# Designing a nanobody against a Haliea DUF3805 protein

The surface this nanobody covers combines a helix, neighbouring strands and the loops around them. It belongs to a DUF3805 domain-containing protein from Haliea, and the sequence shown may be just one domain. All structures and binding outcomes here are computed, not measured.

Target: MNIVETEWWSMALAPEWWADVEEDGTVLVADEDDVGCLEMTTLHKTDGDLGQAELRQIAAAESPAASGWQAVTCGDFAGWSTRFIEEDAAVREWYLAAQGLLLFVSYSCDSDNRGMDDAAVDALLDTLALSEAAPG

Starting nanobody: QVQLVESGGGLVQAGGSLRLSCAASGSISDNNNMGWYRQAPGKQRELVAAISSGRRKGYADSVKGRFTISRDNAKNTVYLQMNSLKPGDTAVYYCNLFQKEWNGFDLYWGQGTQVTVSS

Computed backbone of the complex, before any changes:
């Protein structure tokens, strides 16, 4: 059982999936066959919890051209997701919140591979769990 | 600390135009997004237009082609040019600013400015 752990959350990985934590704290997640890549970025609100209405507004500000937002729950996190094709890439985006944490998630693959990782990515994100010592 | 001050609201006849301004002051990071939202009585606050660090713009479907968002980064000011106004555009318009710092973020709202479009 492979687990990605950060200061703020953890996520379980299927055996064929890899994670790498970059110097800036960004988490990259991909499988061994390189179909696509999941990129996860965590920010924390300077004070207080992040509400769903605020989160929707952040998503609109960060992805102002995006449409078709859907409410989602991913483990301990809840928020908004969308998907689109940009050039030759199939992209899925999530803006997720738990307590004062904002979790940006982006998955991209070649458009010819659209949908191939959907079930695996959904399963990975459903295991998101808050760390007990999440920074406030 | 960031303060947002909206201006430019008022009463206008249908088919008219208004230009809203929102000036941000205080500790503003270079990595910020600004936008305009509106709320009519009894309705949820909804996105009107947003502009990321001066590069990408987005609009609600109901205002595309009629409204234009822009910003002056030197003045930390965002503008909303509203043309061909309709009674359905009547609402309080709020400016917001989302800024990111190293591993943190802040979200700020203005006080709102009333826009009333009469038929």

Residues are numbered sequentially along each chain, not by an antibody scheme. The target's helix supplies A53, E54, R56, Q57, I58 and A60 to E62. Its strands supply T41 to H44 and L102, and its loops D24, K45, T46, L50 and P64.

Replacements are always in the binder, and each mutant is made from the running best. Initially that is the starting nanobody, which has no reliable pose on the target.

## G58→V + F105→M + D106→S

G58 lies in CDR2, and F105 and D106 in CDR3, none with a known contact. What happens to predicted affinity when all three are replaced?

It falls. The mutant also lacks a reliable pose, so no contacts explain the drop.

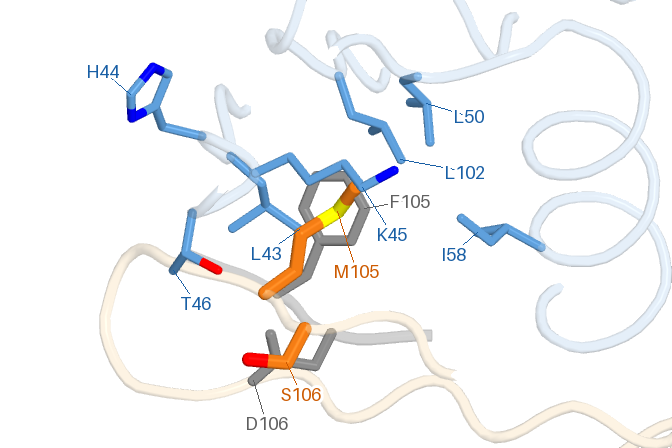
F105→M + D106→S near target L43 to T46, with old side chains gray, new ones orange and target residues blue. In every panel, a dashed line is a polar contact in that particular model; some don't hold up in repeat predictions, and the text doesn't count them.

## N33→I + G58→D + K100→F

These replacements span all three CDRs, again at positions without known partners. Which is predicted to bind more tightly, the mutant or the running best?

The running best. Neither settles on the target, and no single replacement can be blamed.

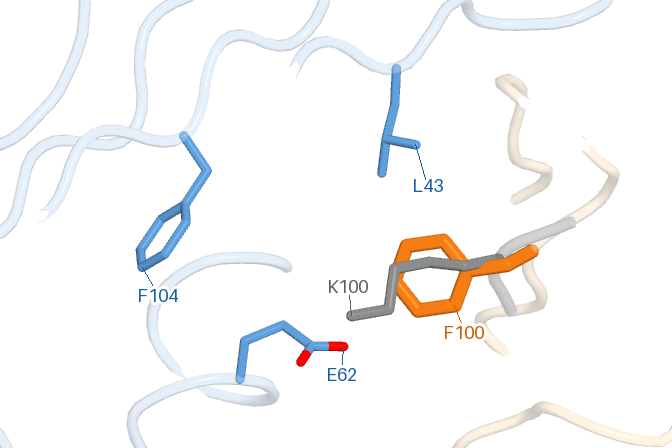
K100→F near target L43, E62 and F104.

## N33→R + F98→L

CDR1 gains a positive charge and CDR3 loses a ring, with no contacts yet assigned to either residue. Is this likely to hurt the interaction?

Yes, the prediction is weaker binding. The placement remains uncertain, and so does the cause.

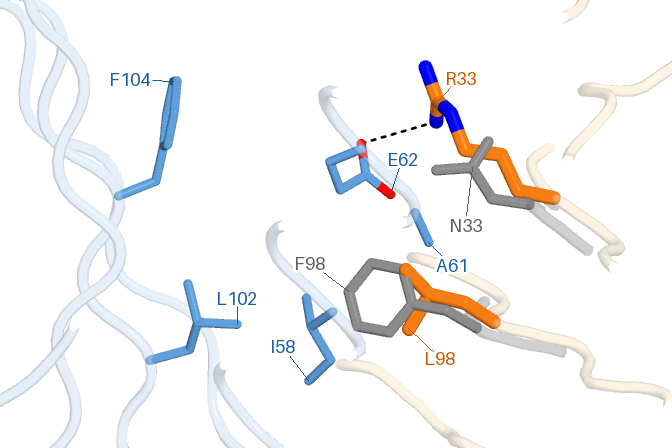
N33→R + F98→L near target I58, A61, E62 and L102.

## K100→F + W102→G + G104→Y

These three CDR3 residues have no established partners. Is the target expected to be bound less tightly once their aromatic pattern is rearranged?

No, more tightly, and this mutant becomes the running best. A credible pose appears: F100 rests on target L43, G102 grazes that leucine, and Y104 lies against target H44. The new rings plausibly suit the strand, while glycine may let the loop bend into place. Their contributions cannot be separated.

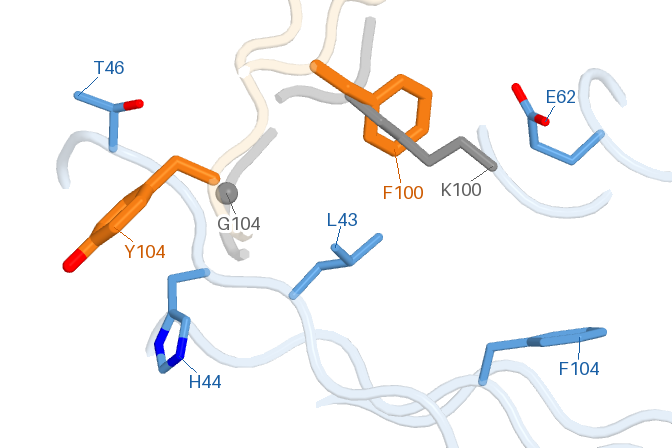
K100→F + G104→Y near target L43, H44 and T46.

## F105→P + D106→S

In CDR3, F105 nestles among target L43, H44, K45, L50 and L102, and its backbone hydrogen-bonds to H44 and T46. D106 also hydrogen-bonds to T46. Is replacing both a gain or a loss for predicted binding?

A large loss, with no dependable pose left. Proline lacks both the ring and a backbone NH, so it probably disrupts packing and strand pairing together. The shorter serine may add to the damage.

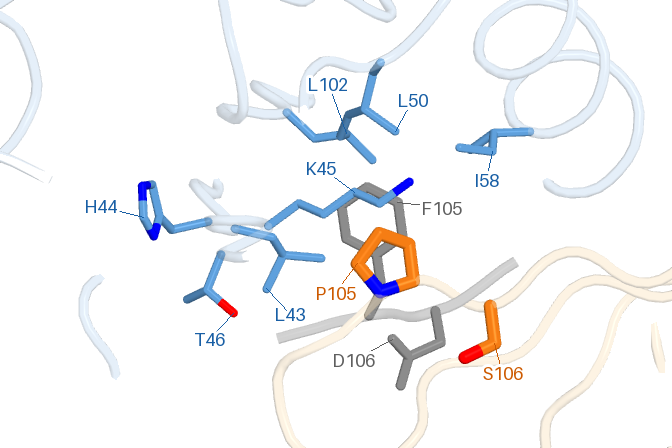
F105→P + D106→S near target L43 to T46, L50 and L102.

## N33→I

N33 in CDR1 hydrogen-bonds to target E62. Does isoleucine weaken predicted binding?

No, it strengthens it, and I33 is carried forward. It lies against target I58, A61 and E62. The pose shifts, bringing framework Y37 onto target A53, with a hydrogen bond to its backbone, and framework L47 onto Q57. Covering this nonpolar part of the helix seems worth more than the lost hydrogen bond.

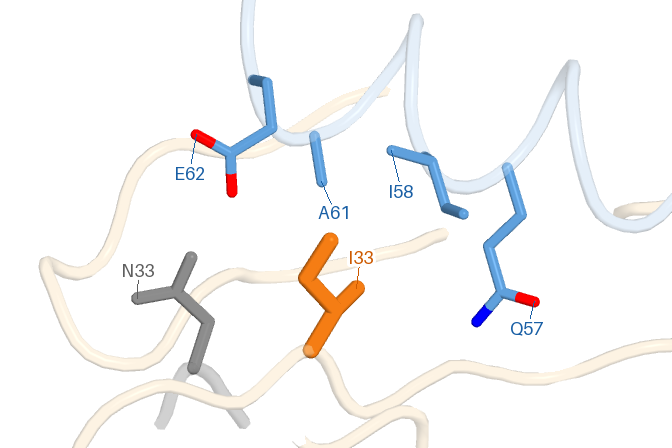
N33→I near target Q57, I58, A61 and E62.

## N103→Y

N103 in CDR3 makes a backbone-to-backbone hydrogen bond with target H44. What happens to modelled affinity with tyrosine here?

It falls, so N103 stays. Tyrosine keeps the bond and reaches target D24, but binder Y104 and D106 stop packing against T46. The added contact may come at its neighbours' expense.

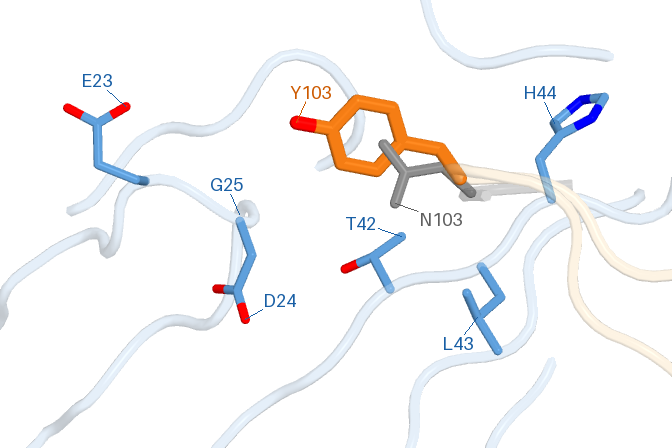
N103→Y near target D24, L43 and H44.

## R56→A + N103→Y

Binder R56 in CDR2 touches target E62 and P64 and hydrogen-bonds to the E62 backbone, while N103 pairs with H44. Does the mutant or the running best have the higher predicted affinity?

The running best does. A56 has no lasting contact, while Y103 keeps the H44 pairing, touches D24 and hydrogen-bonds to its backbone. The pose shifts: framework W109 gains target Q57, but I33 leaves I58 and Y37 leaves A53. A looser hold on the helix may explain the decline.

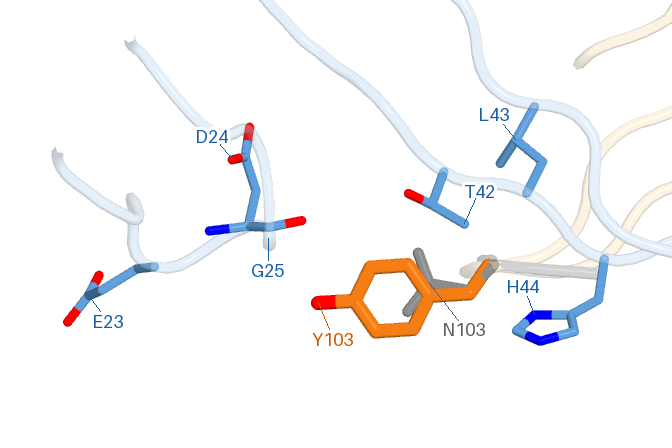
N103→Y near target D24, G25 and H44.

## R56→A + G58→D

Both sit in CDR2, where binder R56 contacts target E62 and P64, and G58 only brushes A60. Is this pair likely to hurt binding?

No, it is predicted to help greatly, and both are kept. D58 forms a salt bridge with the target's R56 and rests on A60. Binder A56 touches P64, although Y37 no longer packs against A53. The charge pairing is the likeliest reason, and removing the binder's arginine may ease repulsion, but neither replacement is tested alone.

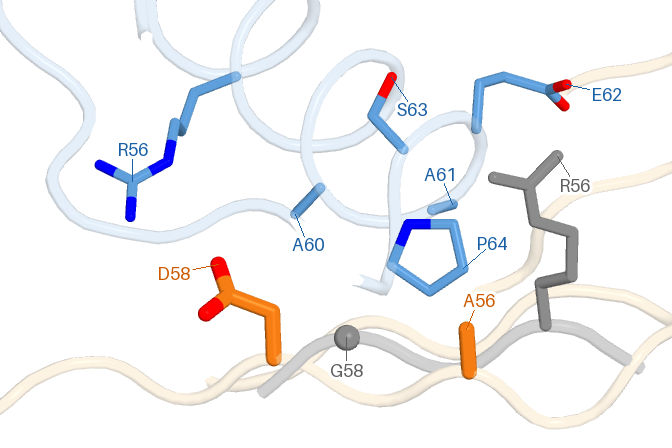
R56→A + G58→D near target R56, A60, E62 and P64.

## N32→S

N32 in CDR1 has no persistent target contact. Will serine leave the target less tightly bound in the model?

No, about equally tightly, and N32 stays. Serine makes no lasting contact either, as fits a small polar swap outside the interface.

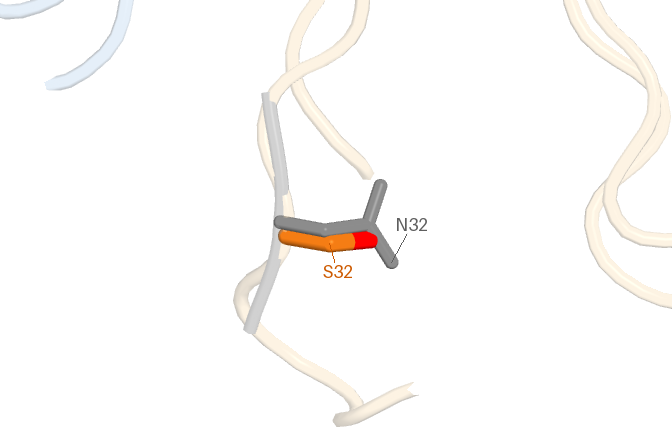
N32→S, with no target residue close enough to draw.

## D58→Y + F100→W + L107→Y

D58 in CDR2 pairs with target R56 and touches A60. In CDR3, F100 contacts target L43 and I58, and L107 contacts K45 and E54. Are three larger aromatics a predicted gain or loss?

A large loss, and the pose becomes unreliable. Tyrosine cannot make the salt bridge, and the bigger CDR3 side chains may crowd the space between strand and helix. Any of the three could be responsible.

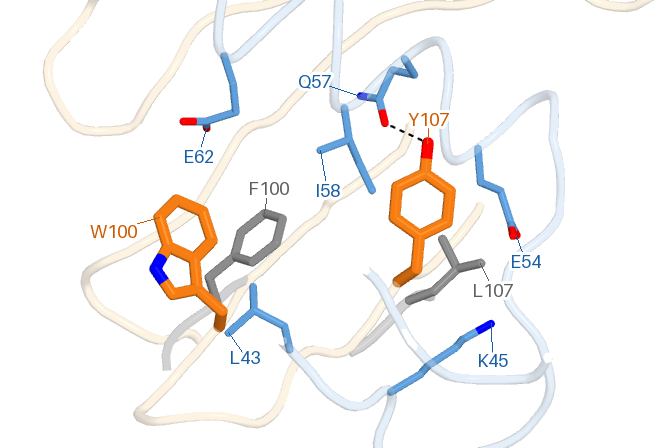
F100→W + L107→Y near target L43, K45, E54 and I58.

## R55→G + Q99→N + N103→Y

R55 in CDR2 and Q99 in CDR3 have no stable target contacts, while N103 pairs with the H44 backbone. Does this combination weaken predicted binding?

No, it strengthens it, and all three join the running best. Y103 keeps the pairing, hydrogen-bonds to target D24 and lies against D24 and T41. G55 and N99 stay out of steady contact. Since N103→Y alone was unfavorable earlier, the gain may depend on the changed surroundings or on indirect effects of the other two replacements.

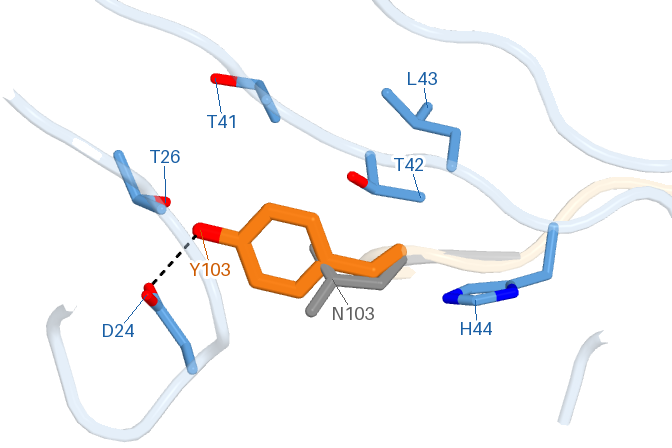
N103→Y near target D24, T41 and H44.

## I33→H + F98→E + F105→R

I33 in CDR1 covers target Q57, I58, A61 and E62. In CDR3, F98 covers L50, E54, Q57 and I58, and F105 sits among L43 to K45, L50 and L102. What happens to computed affinity when all three turn polar or charged?

It falls sharply, and no trustworthy pose remains. Burying charges among nonpolar residues is costly, and E98 could also repel target E54. These are plausible causes, though none is isolated.

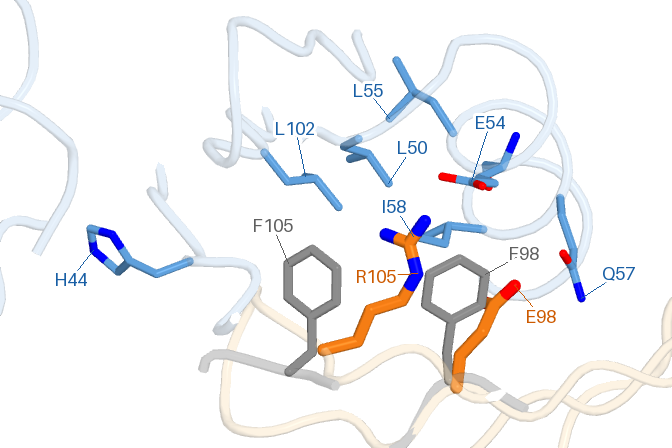
F98→E + F105→R, overlaid on the running best's pose, near target L50, E54, I58 and L102.

## Y103→L

Y103 in CDR3 touches target D24 and T41, hydrogen-bonds to D24 and pairs with the H44 backbone. Which is predicted to bind better, leucine or tyrosine?

They look equivalent, so Y103 remains. Leucine trades D24 and T41 for target L43 and preserves the backbone bond. Tyrosine's particular contacts therefore seem replaceable.

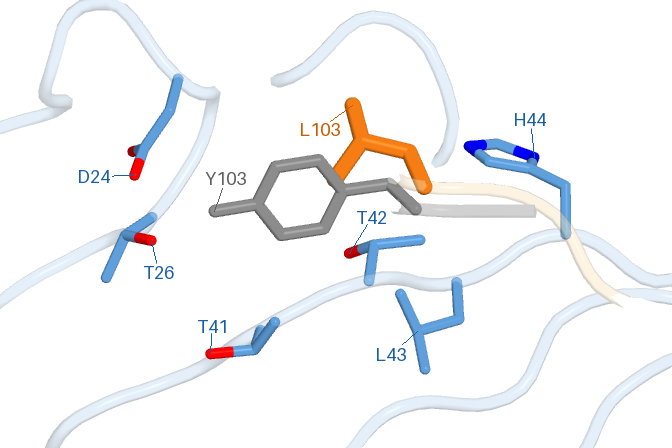
Y103→L near target D24, T41, L43 and H44.

## D58→F + N96→Q + F105→E

D58 in CDR2 makes the salt bridge to target R56. In CDR3, N96 hydrogen-bonds to Q57, and F105 fills the site lined by L43, L50 and L102. Are these replacements likely to harm the interaction?

Yes, predicted binding is far weaker, with no convincing pose. The mutant removes a paired charge, offers a charge to a leucine-lined site and lengthens a hydrogen-bonding side chain. Each could contribute.

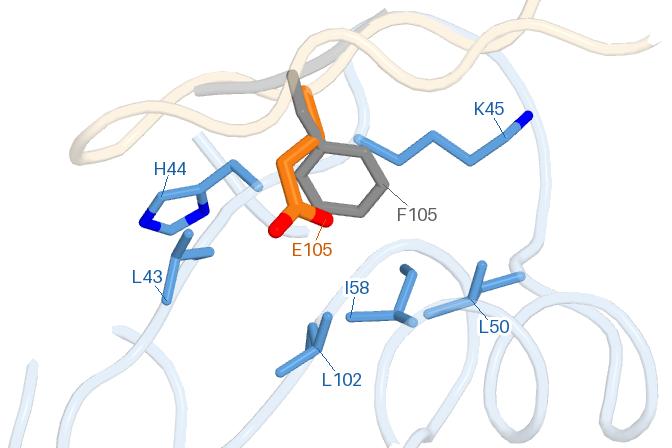
F105→E, overlaid on the running best's pose, near target L43, L50 and L102.

## S29→V + D30→S

Neither CDR1 residue touches the target consistently. Is the target expected to be held less tightly after both change?

No, more tightly, and both are carried forward. Neither new residue makes a steady contact, though framework Y37 gains a hydrogen bond to the backbone of target E54. Shedding a negative charge might suit this acidic target, but the local contacts offer no explanation.

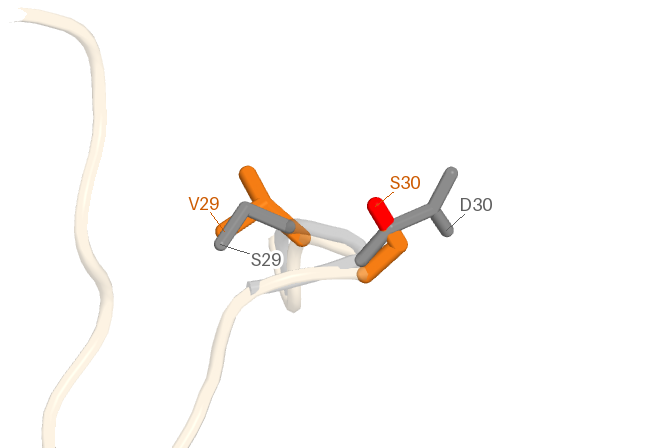
S29→V + D30→S, with no target residue close enough to draw.

## F105→L

F105 in CDR3 contacts target L43, H44, K45, L50 and L102, and its backbone pairs with H44 and T46. Is leucine a gain or a loss in the prediction?

A loss, so F105 stays. Leucine preserves the backbone pairing and the packing on L43 to K45, but loses L50, L102 and one further hydrogen bond to T46. Being nonpolar is apparently not enough: the site seems to reward the ring's reach.

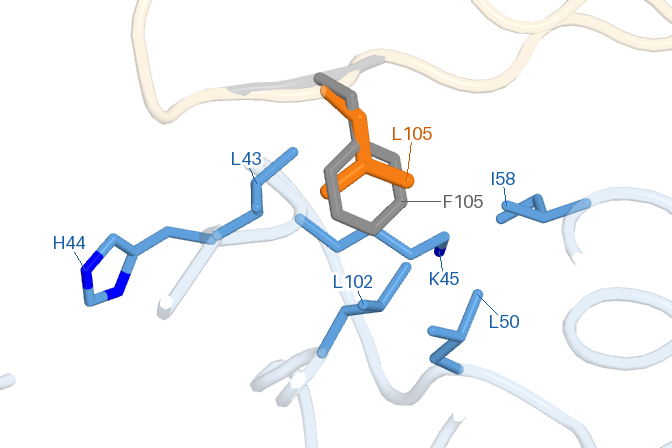
F105→L near target L43, K45, L50 and L102.

## A56→W + N96→S

Binder A56 in CDR2 touches target P64, and N96 in CDR3 hydrogen-bonds to Q57. Do these replacements weaken modelled binding?

Yes, severely, and the pose is no longer dependable. Tryptophan may be too bulky beside P64, although the long arginine once fitted there, and serine may be too short to reach Q57. The two effects cannot be told apart.

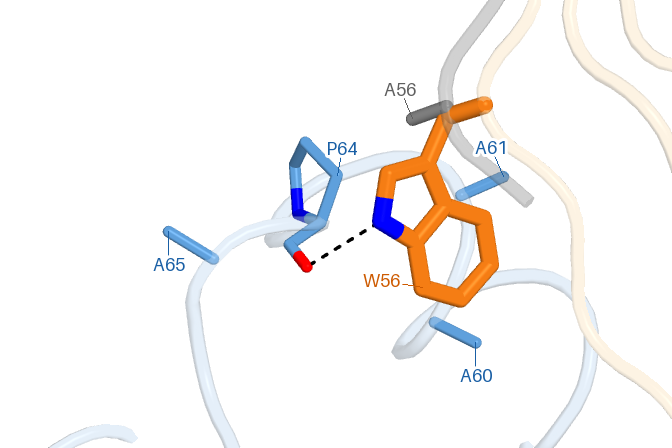
A56→W near target A60, A61, P64 and A65.

## What this target wants from a binder

The best design overall carries S29→V + D30→S + N33→I + R55→G + R56→A + G58→D + Q99→N + K100→F + W102→G + N103→Y + G104→Y. It has a confidently modelled interface and is predicted to bind far better than the start.

Final nanobody: QVQLVESGGGLVQAGGSLRLSCAASGSIVSNNIMGWYRQAPGKQRELVAAISSGGAKDYADSVKGRFTISRDNAKNTVYLQMNSLKPGDTAVYYCNLFNFEGYYFDLYWGQGTQVTVSS

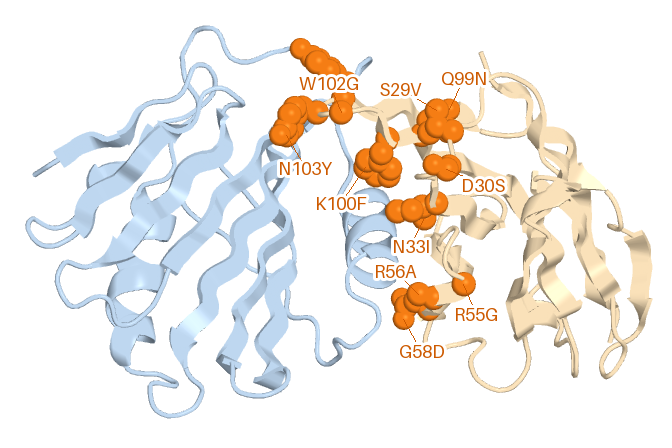
The whole final complex, with the target pale blue, the binder pale orange and side chains that differ from the start as orange spheres.

The predictions favor a CDR3 whose backbone pairs with target H44 and T46 through binder positions 103 and 105. Phenylalanine at 105 reaches target L50 and L102, while binder F98 and F100 cover the nonpolar surface around L43, L50 and I58. Binder Y104, D106 and L107 add contacts from H44 to T46, and position 103 accepts tyrosine or leucine in the later design.

Along the helix, they favor isoleucine at binder 33, aspartate at 58 facing target R56, and alanine at 56 alongside that aspartate. Binder N96 and framework Y37 supply hydrogen bonds to target Q57.

They disfavor shrinking F105 to leucine. The largest predicted losses come from combinations that put proline or charge at 105, make the nonpolar contacts polar, replace D58 with an aromatic, or pair tryptophan at 56 with serine at 96. Those warnings apply to the combinations, since their individual replacements are not tested alone.